# A nanobody against ribosome-binding factor A

A tyrosine stands out from a strand of ribosome-binding factor A from Bacteroidota, with an arginine and a lysine on one side and an aspartate and a serine on the other. The 125-residue starting nanobody meets this tyrosine with its CDR3 loop, while CDR2 and the framework reach nearby helices. All structures and effects on binding described here are computed, and none is measured in a laboratory.

Target sequence: MESTRQKKVSKVYQQELGIYFQRNGSSFAKGGMITVTAVRVSPDLGVAKVYLSIFAVADKQAVLKEIKERDWEVRKYLASERPEMRVVPELQFYIDDSLDHIERIDELLKGG

Starting nanobody: EVQLVESGGGLVEAGGSLRLSCVASGLVDEINNMAWFRQVPGQEREFVSHIVIGTGFTYYADSVKGRFTISRDNAKNAMYLQMNELKPDDTAVYYCAASRLEEDEDGDDYFKLFWGQGTQVTVSS

Here is the predicted structure of the unmutated complex.
């Protein structure tokens, strides 16, 4: 179970990163949309796992690769928007594809 | 762990409106996303709309953009779909879905989905 501080920090980063990708998503995913569906921070708050749903693009992995390559731009944004936080976490980006593949996983789990 | 109950379906004439509700119960504190899907018999489920819990960002399938609005009430763990300017093509069973980020036995993250039972929407011409 995440601590109250972890949950609060995760929510802050989810909001800020959501705004970032809403404003800048076209530079990564022309014609598509990038949403931040979850953020999970480590107990020491040094690492943030960022889960992204990427819509209306043919190659989600290419979009993810570009986001990872431009990680320092994203971290610079967080530093500028939250200067009161002295340490910007390491960002680890993942695709949330749950809305793409949902029927087969649920069917198998229910069959047990 | 998470139970979803839809309501608000029914029969309506083309051009009319309906509001669907989905109430989540159980271990709801960790729900990350909620969505609406719909299904016509003999077809695969179709994505309708998605809302990110916590931030409120929304997304819509092109076929419903401008006519449908997804919203939530965090205090009640409820999600709504306001459906305006309904067309016969909107006739379907509408399903509420919720996803929660979980850890598997190996410590890897995955999204677990939960489904409601569905509510029938019928739009007559």
């Amino acid at each position: 179970m995440e601590s109250t501080r972890q949950k609060k920090v995760s929510k802050v980063y989810q909001q800020e990163l959501g705004i970032y990708f809403q404003r800048n998503g076209s530079s990564f995913a022309k014609g598509g949309m990038i949403t931040v569906t979850a953020v999970r921070v480590s107990p020491d708050l040094g690492v943030a796992k960022v889960y992204l749903s990427i819509f209306a693009v043919a190659d989600k992995q290419a979009v993810l690769k570009e986001i990872k390559e431009r990680d320092w731009e994203v971290r610079k944004y967080l530093a500028s928007e939250r200067p009161e936080m002295r340490v910007v976490p390491e960002l680890q980006f993942y695709i949330d594809d749950s809305l793409d593949h949902i029927e087969r996983i649920d069917e198998l789990l229910k069959g047990g | 762990e998470v139970q979803l109950v839809e309501s608000g379906g029914g029969l309506v004439e083309a051009g009319g409106s309906l509001r669907l509700s989905c109430v989540a119960s159980g271990l709801v504190d960790e729900i990350n996303n909620m969505a609406w899907f719909r299904q016509v018999p003999g077809q695969e489920r179709e994505f309708v709309s998605h809302i990110v819990i916590g931030t409120g960002f929304t997304y819509y399938a092109d076929s419903v953009k401008g006519r449908f609005t997804i919203s939530r009430d965090n205090a009640k763990n409820a999600m709504y779909l306001q459906m305006n300017e309904l067309k016969p093509d909107d006739t379907a069973v509408y399903y509420c879905a919720a996803s929660r980020l979980e850890e598997d036995e190996d410590g890897d993250d995955y999204f677990k989905l939960f489904w409601g039972q569905g509510t029938q929407v019928t739009v007559s011409s």

Numbering is sequential along each chain, without an antibody scheme. Changes are always in the binder, and each trial is compared with the baseline, the best design so far.

## The strand face and its flanks

Trial 1 combines His50Asn, Tyr59Met and Leu101Gln. His50 lies against the target's Leu99, Tyr59 against its Met33 and Phe55, and Leu101 against its Ala38, Arg40 and Tyr51, with a backbone hydrogen bond to Arg40. The variant is predicted to bind far more weakly and is set aside. No reliable pose emerges. Losing two rings and a hydrophobic side chain probably strips away too much packing, though the changes cannot be judged separately.

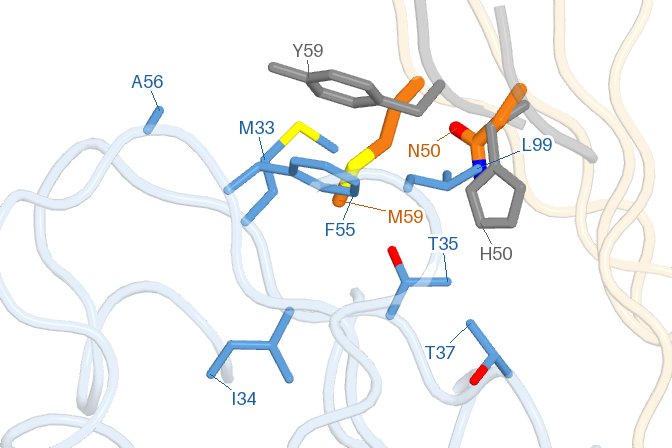
Tyr59Met and His50Asn near target Met33, Phe55 and Leu99, with old side chains in gray, new ones in orange and target residues in blue. In every panel, a dashed line is a polar contact in that particular model; the text goes by what most predictions agree on, which may be fewer bonds.

Trial 2 pairs Ala35Ser, which grazes target Leu99, with Phe57Tyr, whose original ring rests on the helix at Gly18, Ile19 and Gln22. Predicted binding is about the same, so the baseline stays. Tyr57 hydrogen-bonds to Gln22 but leaves Ile19, and Ser35 remains peripheral. The binder's Asn33 trades packing on Thr37 for a hydrogen bond to Asp96, and its Arg45 reaches Asp106. Gains and losses may simply cancel.

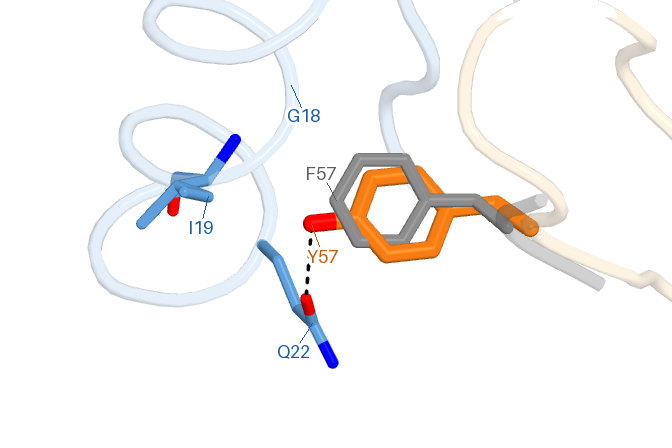
Phe57Tyr beside target Gly18, Ile19 and Gln22.

## The patch between Tyr51 and Ser98

Trial 3 makes a single change, Phe111Asn, to the CDR3 ring that sits among target Ala38, Tyr51, Asp96 and Ser98. It is predicted to impair binding severely and is dropped. The complex can no longer be modelled with confidence. Although the patch has polar groups, a small amide apparently cannot replace a broad ring against it.

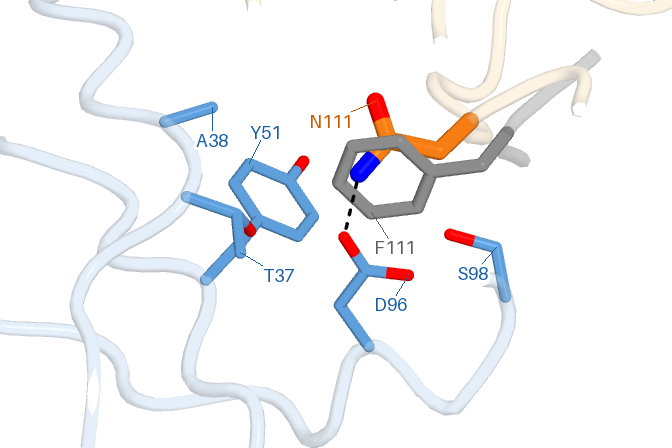
Phe111Asn among target Ala38, Tyr51, Asp96 and Ser98.

Trial 4 brings together Asn33Tyr, Val52Pro and Phe111Trp. Asn33 and Val52 both contact target Thr37, and Phe111 occupies the patch beside Tyr51. Weaker binding is predicted, and none is kept. Trp111 leaves Ala38 but hydrogen-bonds to Asp96, while Tyr33 adds Leu99 packing and a hydrogen bond to Ser98. Pro52 loses Thr37, and the binder's nearby Thr55 loses Gln14. Proline may distort CDR2, so this result does not settle the value of tryptophan.

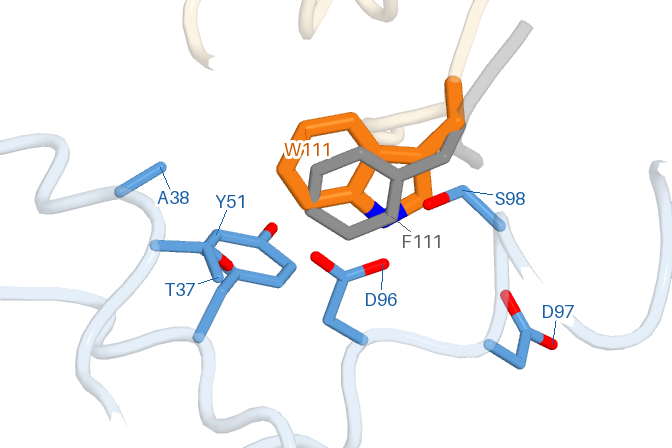
Phe111Trp near target Tyr51, Asp96 and Ser98.

In trial 5, Val52Asn, Phe111Arg and Leu113Asn replace side chains that touch, respectively, the target's Thr37, its Tyr51 patch, and its Ser98 and Ile102. The design is predicted to bind much more weakly and is discarded. Its placement on the target is uncertain. Arginine could in principle pair with Asp96, but that is unlikely to repay the loss of so much nonpolar surface.

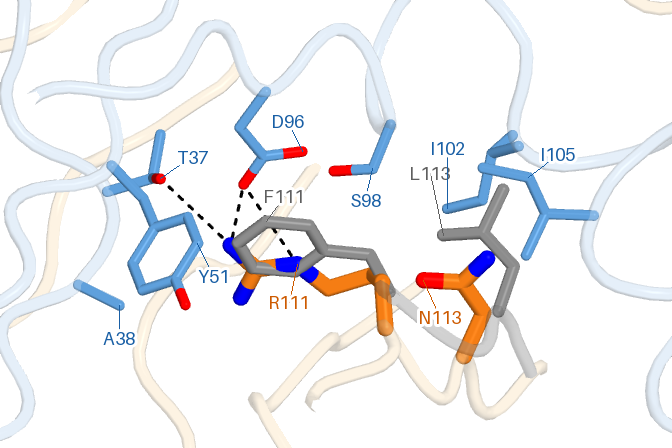
Phe111Arg and Leu113Asn near target Tyr51, Asp96, Ser98 and Ile102.

Trial 6 tests Asn33Arg, Tyr59Phe and Phe111Tyr, at positions facing target Thr37, the Met33 and Phe55 pair, and the Tyr51 patch. Together they are predicted to impair binding, leaving the baseline in place. Arg33 forms a salt bridge with Asp96 and hydrogen bonds to Ser53 and Ser98, and Phe59 keeps its partners. However, Tyr111 loses Ala38, and the binder's His50 and Phe57 lose Leu99 and Gln22. The new polar bonds may not cover the cost of confining a charged side chain and loosening the packing.

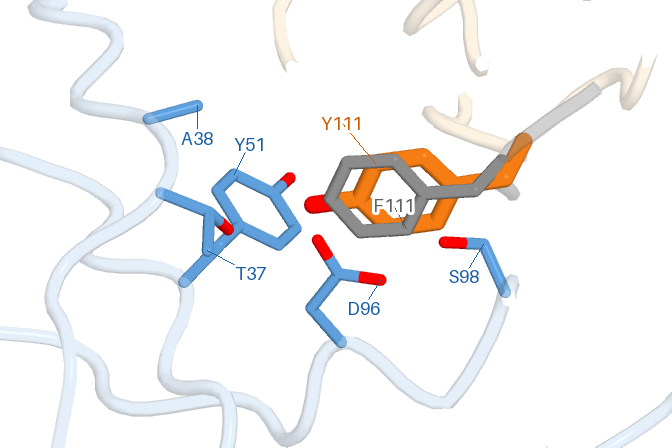
Phe111Tyr near target Ala38, Tyr51, Asp96 and Ser98.

Trial 7 is Leu113Phe alone, where leucine touches target Ser98 and Ile102. The variant is predicted to bind more weakly and is not retained. Phe113 keeps Ser98 but loses Ile102, suggesting that a flat ring fits against this helix less well than a branched side chain.

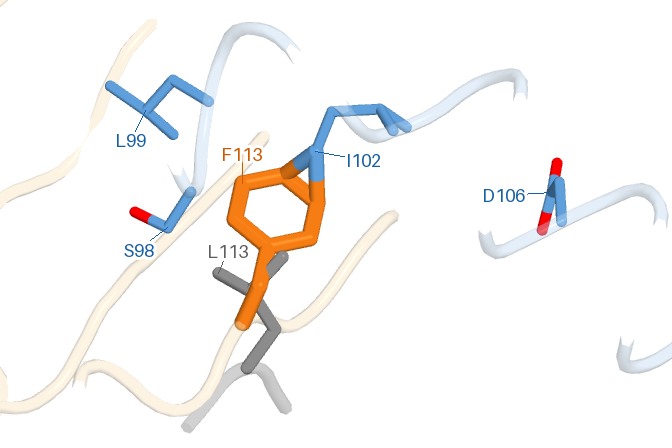
Leu113Phe near target Ser98 and Ile102.

Trial 8 combines Phe111Leu and Leu113Tyr, moving the ring from the Tyr51 patch to the position facing target Ser98 and Ile102. Binding is predicted to weaken, and both changes are dropped. The pose shifts: Leu111 leaves Tyr51 and picks up Thr37, while Tyr113 leaves Ile102 and hydrogen-bonds to Asp96. New contacts form elsewhere, but the binder's Phe37 also loses Ile102 and its His50 loses Leu99. The rearrangement seems a poor substitute for the original hydrophobic fit.

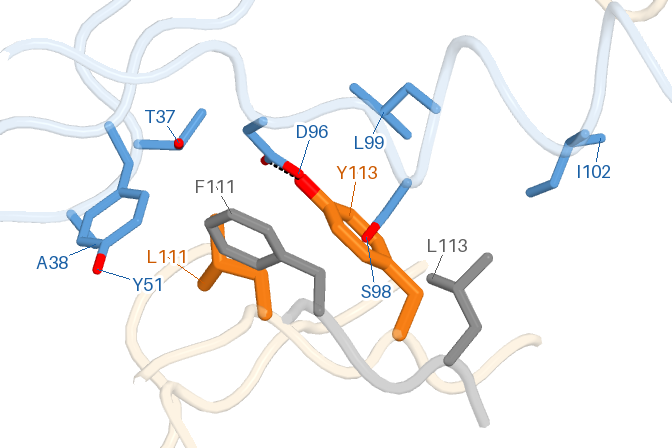
Phe111Leu and Leu113Tyr among target Thr37, Tyr51, Asp96 and Ile102.

## Around Arg40 and Lys49

Trial 9 introduces Leu101Asp where leucine covers target Ala38, Arg40 and Tyr51. This is predicted to impair binding greatly, and leucine stays. No dependable pose results. An acid might seem suited to Arg40, but the binder's Asp109 already pairs with it. Position 101 more likely serves to cover the arginine's carbon chain and the tyrosine ring.

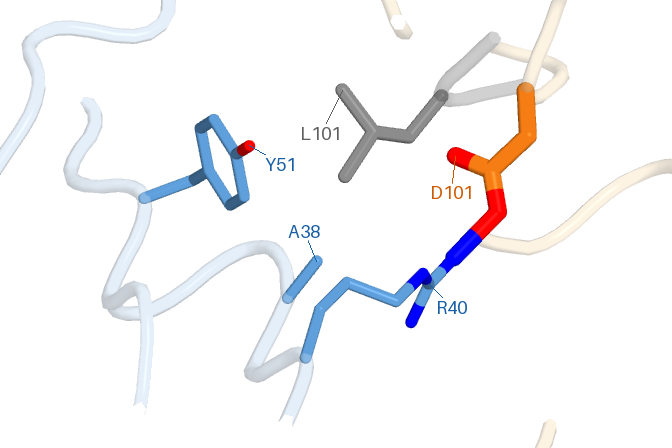
Leu101Asp beside target Ala38, Arg40 and Tyr51.

Trial 10 enlarges that leucine with Leu101Phe and adds Asp109Glu. Asp109 forms salt bridges with target Arg40 and Lys49 and both packs against and hydrogen-bonds to Tyr51. The pair is predicted to bind more weakly and is set aside. Glu109 preserves the polar bonds but not the packing, while Phe101 loses Ala38 and the backbone bond to Arg40. Either larger side chain could be disturbing a close fit.

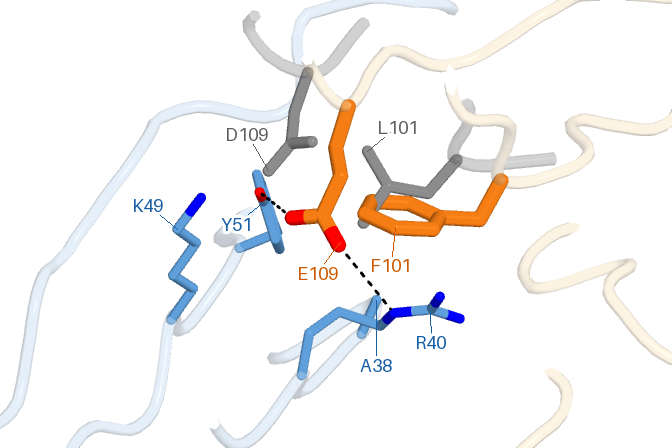
Asp109Glu and Leu101Phe near target Arg40, Lys49 and Tyr51.

## The Gln22 helix and the loop edges

Trial 11 combines Val28Thr, Phe57Tyr and Ser99Thr. Val28 has no lasting target contact, Phe57 lies on target Gly18, Ile19 and Gln22, and Ser99 only brushes target Ser98. The design is predicted to bind more tightly and becomes the baseline. Thr99 now packs against target Leu99, Tyr57 keeps Gly18 and Gln22, and the binder's Asn33 hydrogen-bonds to Asp96. Thr28 stays out of contact. Since Tyr57 was part of a neutral pair in trial 2, the added methyl of Thr99 is a plausible contributor, though it is not tested alone.

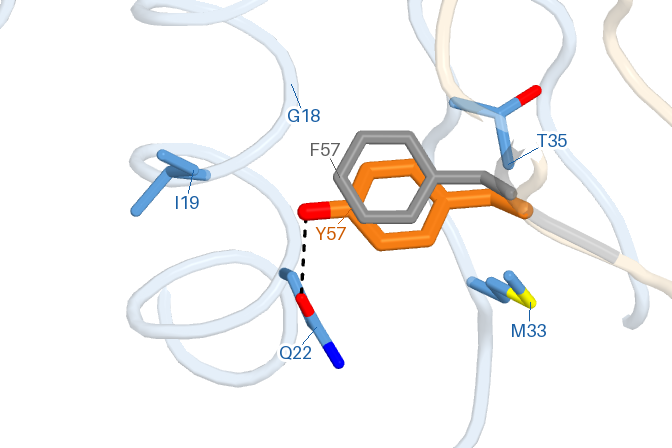
Phe57Tyr beside target Gly18, Ile19 and Gln22.

Trial 12 tries Gly54Tyr, at a glycine that skims target Gln14 and Gln15, with Phe111Leu in the Tyr51 patch. Far weaker binding is predicted, so neither is carried forward. The modelled complex has no trustworthy arrangement. Removing the ring at 111 is a likely cause, in line with earlier trials, but Tyr54 might also crowd the helix.

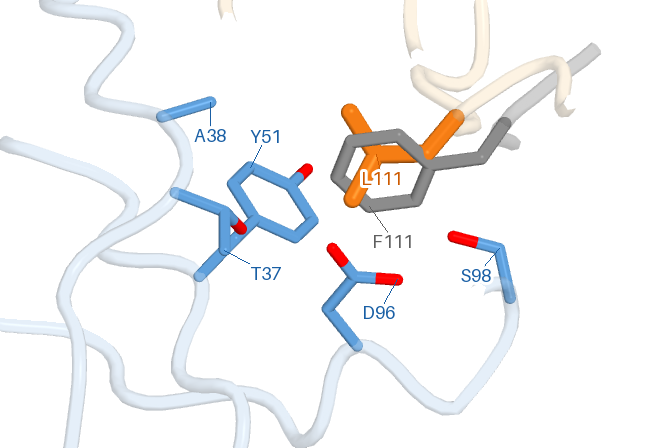
Phe111Leu near target Ala38, Tyr51, Asp96 and Ser98.

Trial 13 removes two acids through Asp29Ser and Glu102Val. Asp29 makes no consistent contact, and Glu102 only grazes target Arg40. The changes are predicted to improve binding, and both join the baseline. Ser29 and Val102 are as peripheral as the residues they replace, so the contacts offer no explanation.

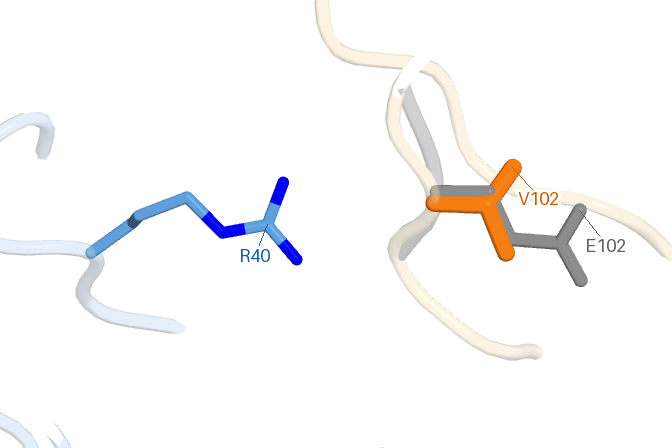
Glu102Val near target Arg40.

Trial 14 is Arg100Thr, at a CDR3 position with no stable target contact. Tighter binding is predicted, and the change is kept. Thr100 makes no steady contact either. An indirect effect on loop shape or charge is possible, but remains a guess.

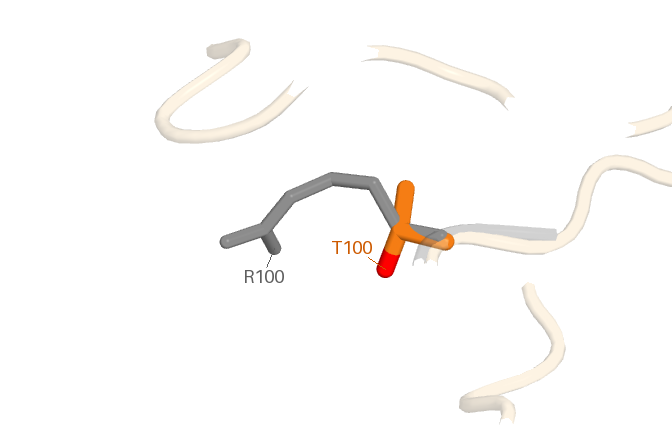
Arg100Thr, with no target residue close enough to be drawn.

## Either side of Tyr51

Trial 15 pairs Leu101Trp with Val102Gln. In this baseline, Leu101 touches target Arg40 and Tyr51 and retains its backbone bond, while Val102 sits at the fringe of Arg40. The variant is predicted to bind far more weakly and is discarded. It yields no convincing pose. Tryptophan may be too bulky for a place that seems to need both modest size and nonpolar character, although Gln102 could contribute.

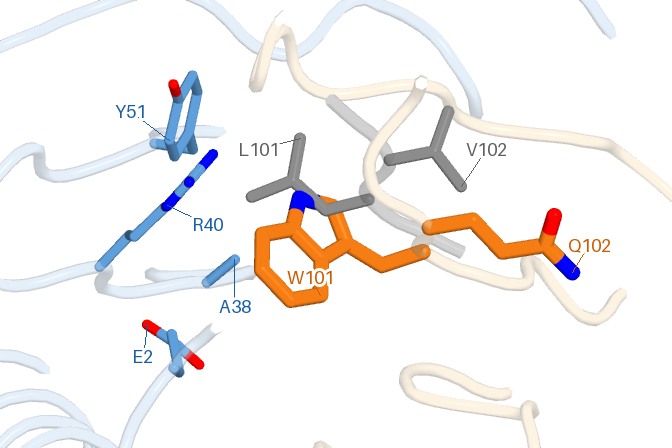
Leu101Trp and Val102Gln near target Ala38, Arg40 and Tyr51.

Trial 16 combines Gly54Leu, Asp106Tyr and Phe111Trp. Gly54 hardly reaches target Gln14 and Gln15, Asp106 has no regular partner, and Phe111 contacts Ala38, Tyr51, Asp96 and Ser98. The set is predicted to improve binding and forms the new baseline. Leu54 packs on Lys11 and Gln14, Trp111 keeps the patch apart from Ala38, and Tyr106 remains out of contact. The binder's Asn32 and Thr99 gain hydrogen bonds to the Thr37 backbone and Ser98, although its His50 loses Leu99 and its Val52 loses Thr35. Added helix coverage and the larger ring may both help, but their shares are unknown.

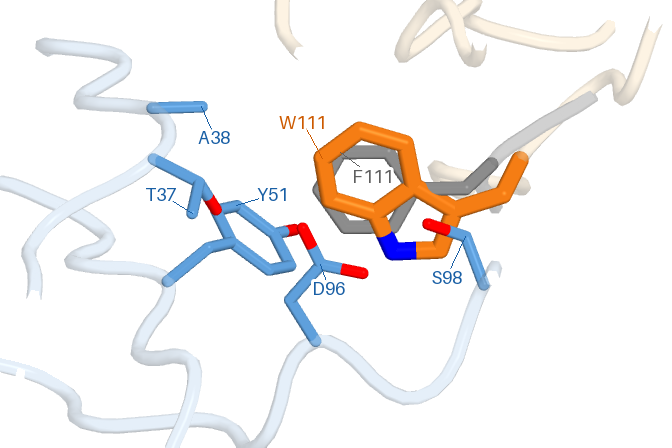
Phe111Trp among target Tyr51, Asp96 and Ser98.

Trial 17 makes Trp111Asn, replacing the ring that lies on target Tyr51, Asp96 and Ser98. The change is predicted to impair binding severely, and tryptophan stays. As in trial 3, no credible pose remains, suggesting that the interface still depends on a large side chain here.

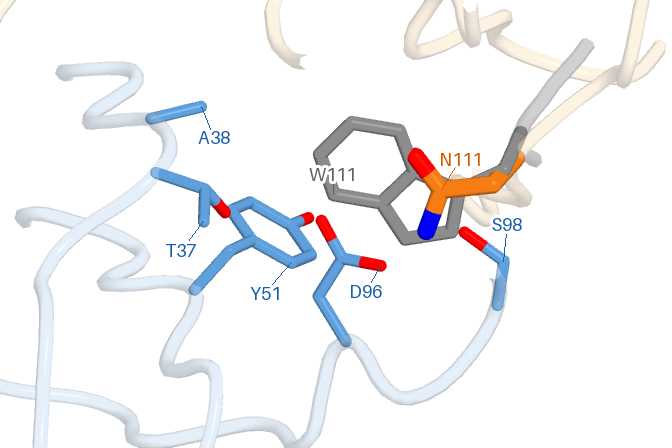
Trp111Asn near target Tyr51, Asp96 and Ser98.

## The complex as a whole

The best design comes from trial 16. It carries Val28Thr, Asp29Ser, Gly54Leu, Phe57Tyr, Ser99Thr, Arg100Thr, Glu102Val, Asp106Tyr and Phe111Trp. It is predicted to bind far more tightly than the starting nanobody, with a confidently modelled interface.

Final nanobody: EVQLVESGGGLVEAGGSLRLSCVASGLTSEINNMAWFRQVPGQEREFVSHIVILTGYTYYADSVKGRFTISRDNAKNAMYLQMNELKPDDTAVYYCAATTLVEDEYGDDYWKLFWGQGTQVTVSS

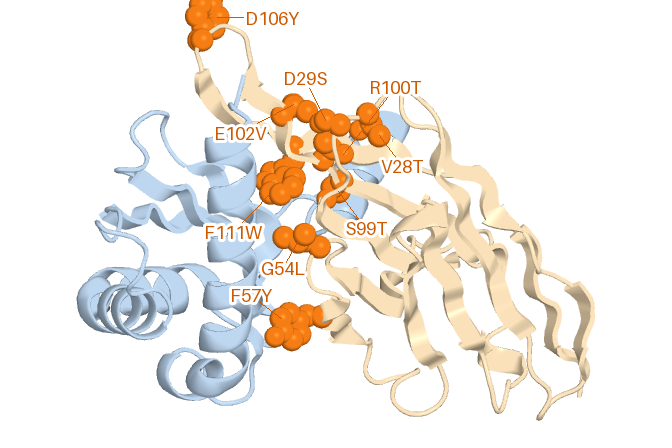
The final complex, with the target in pale blue, the binder in pale orange and side chains that differ from the start as orange spheres.

## What this target wants

The predictions favor a binder that surrounds target Tyr51. Position 111 needs a broad aromatic side chain, phenylalanine or tryptophan, against Tyr51, Asp96 and Ser98. Position 101 does best with leucine, covering Arg40 and Tyr51 while its backbone bonds to Arg40. Aspartate at 109 suits the positive charges of Arg40 and Lys49.

Around this core, the favored design places Phe37, Thr99 and Trp115 against the target's Leu99 and Ile102 surface, and Tyr59 against its Met33 and Phe55. Leu54 and Tyr57 cover the helix from Lys11 to Gln22, while the small amides Asn32 and Asn33 bond to the target's Thr37 backbone and Asp96. Most of these are not tested individually. Peripheral charges deserve attention too, since replacing them at 29, 100, 102 and 106 accompanies predicted gains that direct contacts do not explain.

The predictions argue against asparagine at 111, aspartate at 101 and phenylalanine at 113. With less certainty, they also disfavor leucine or arginine at 111 and glutamine or aromatic rings at 101. New hydrogen bonds and salt bridges appear to be a poor trade when they cost existing packing.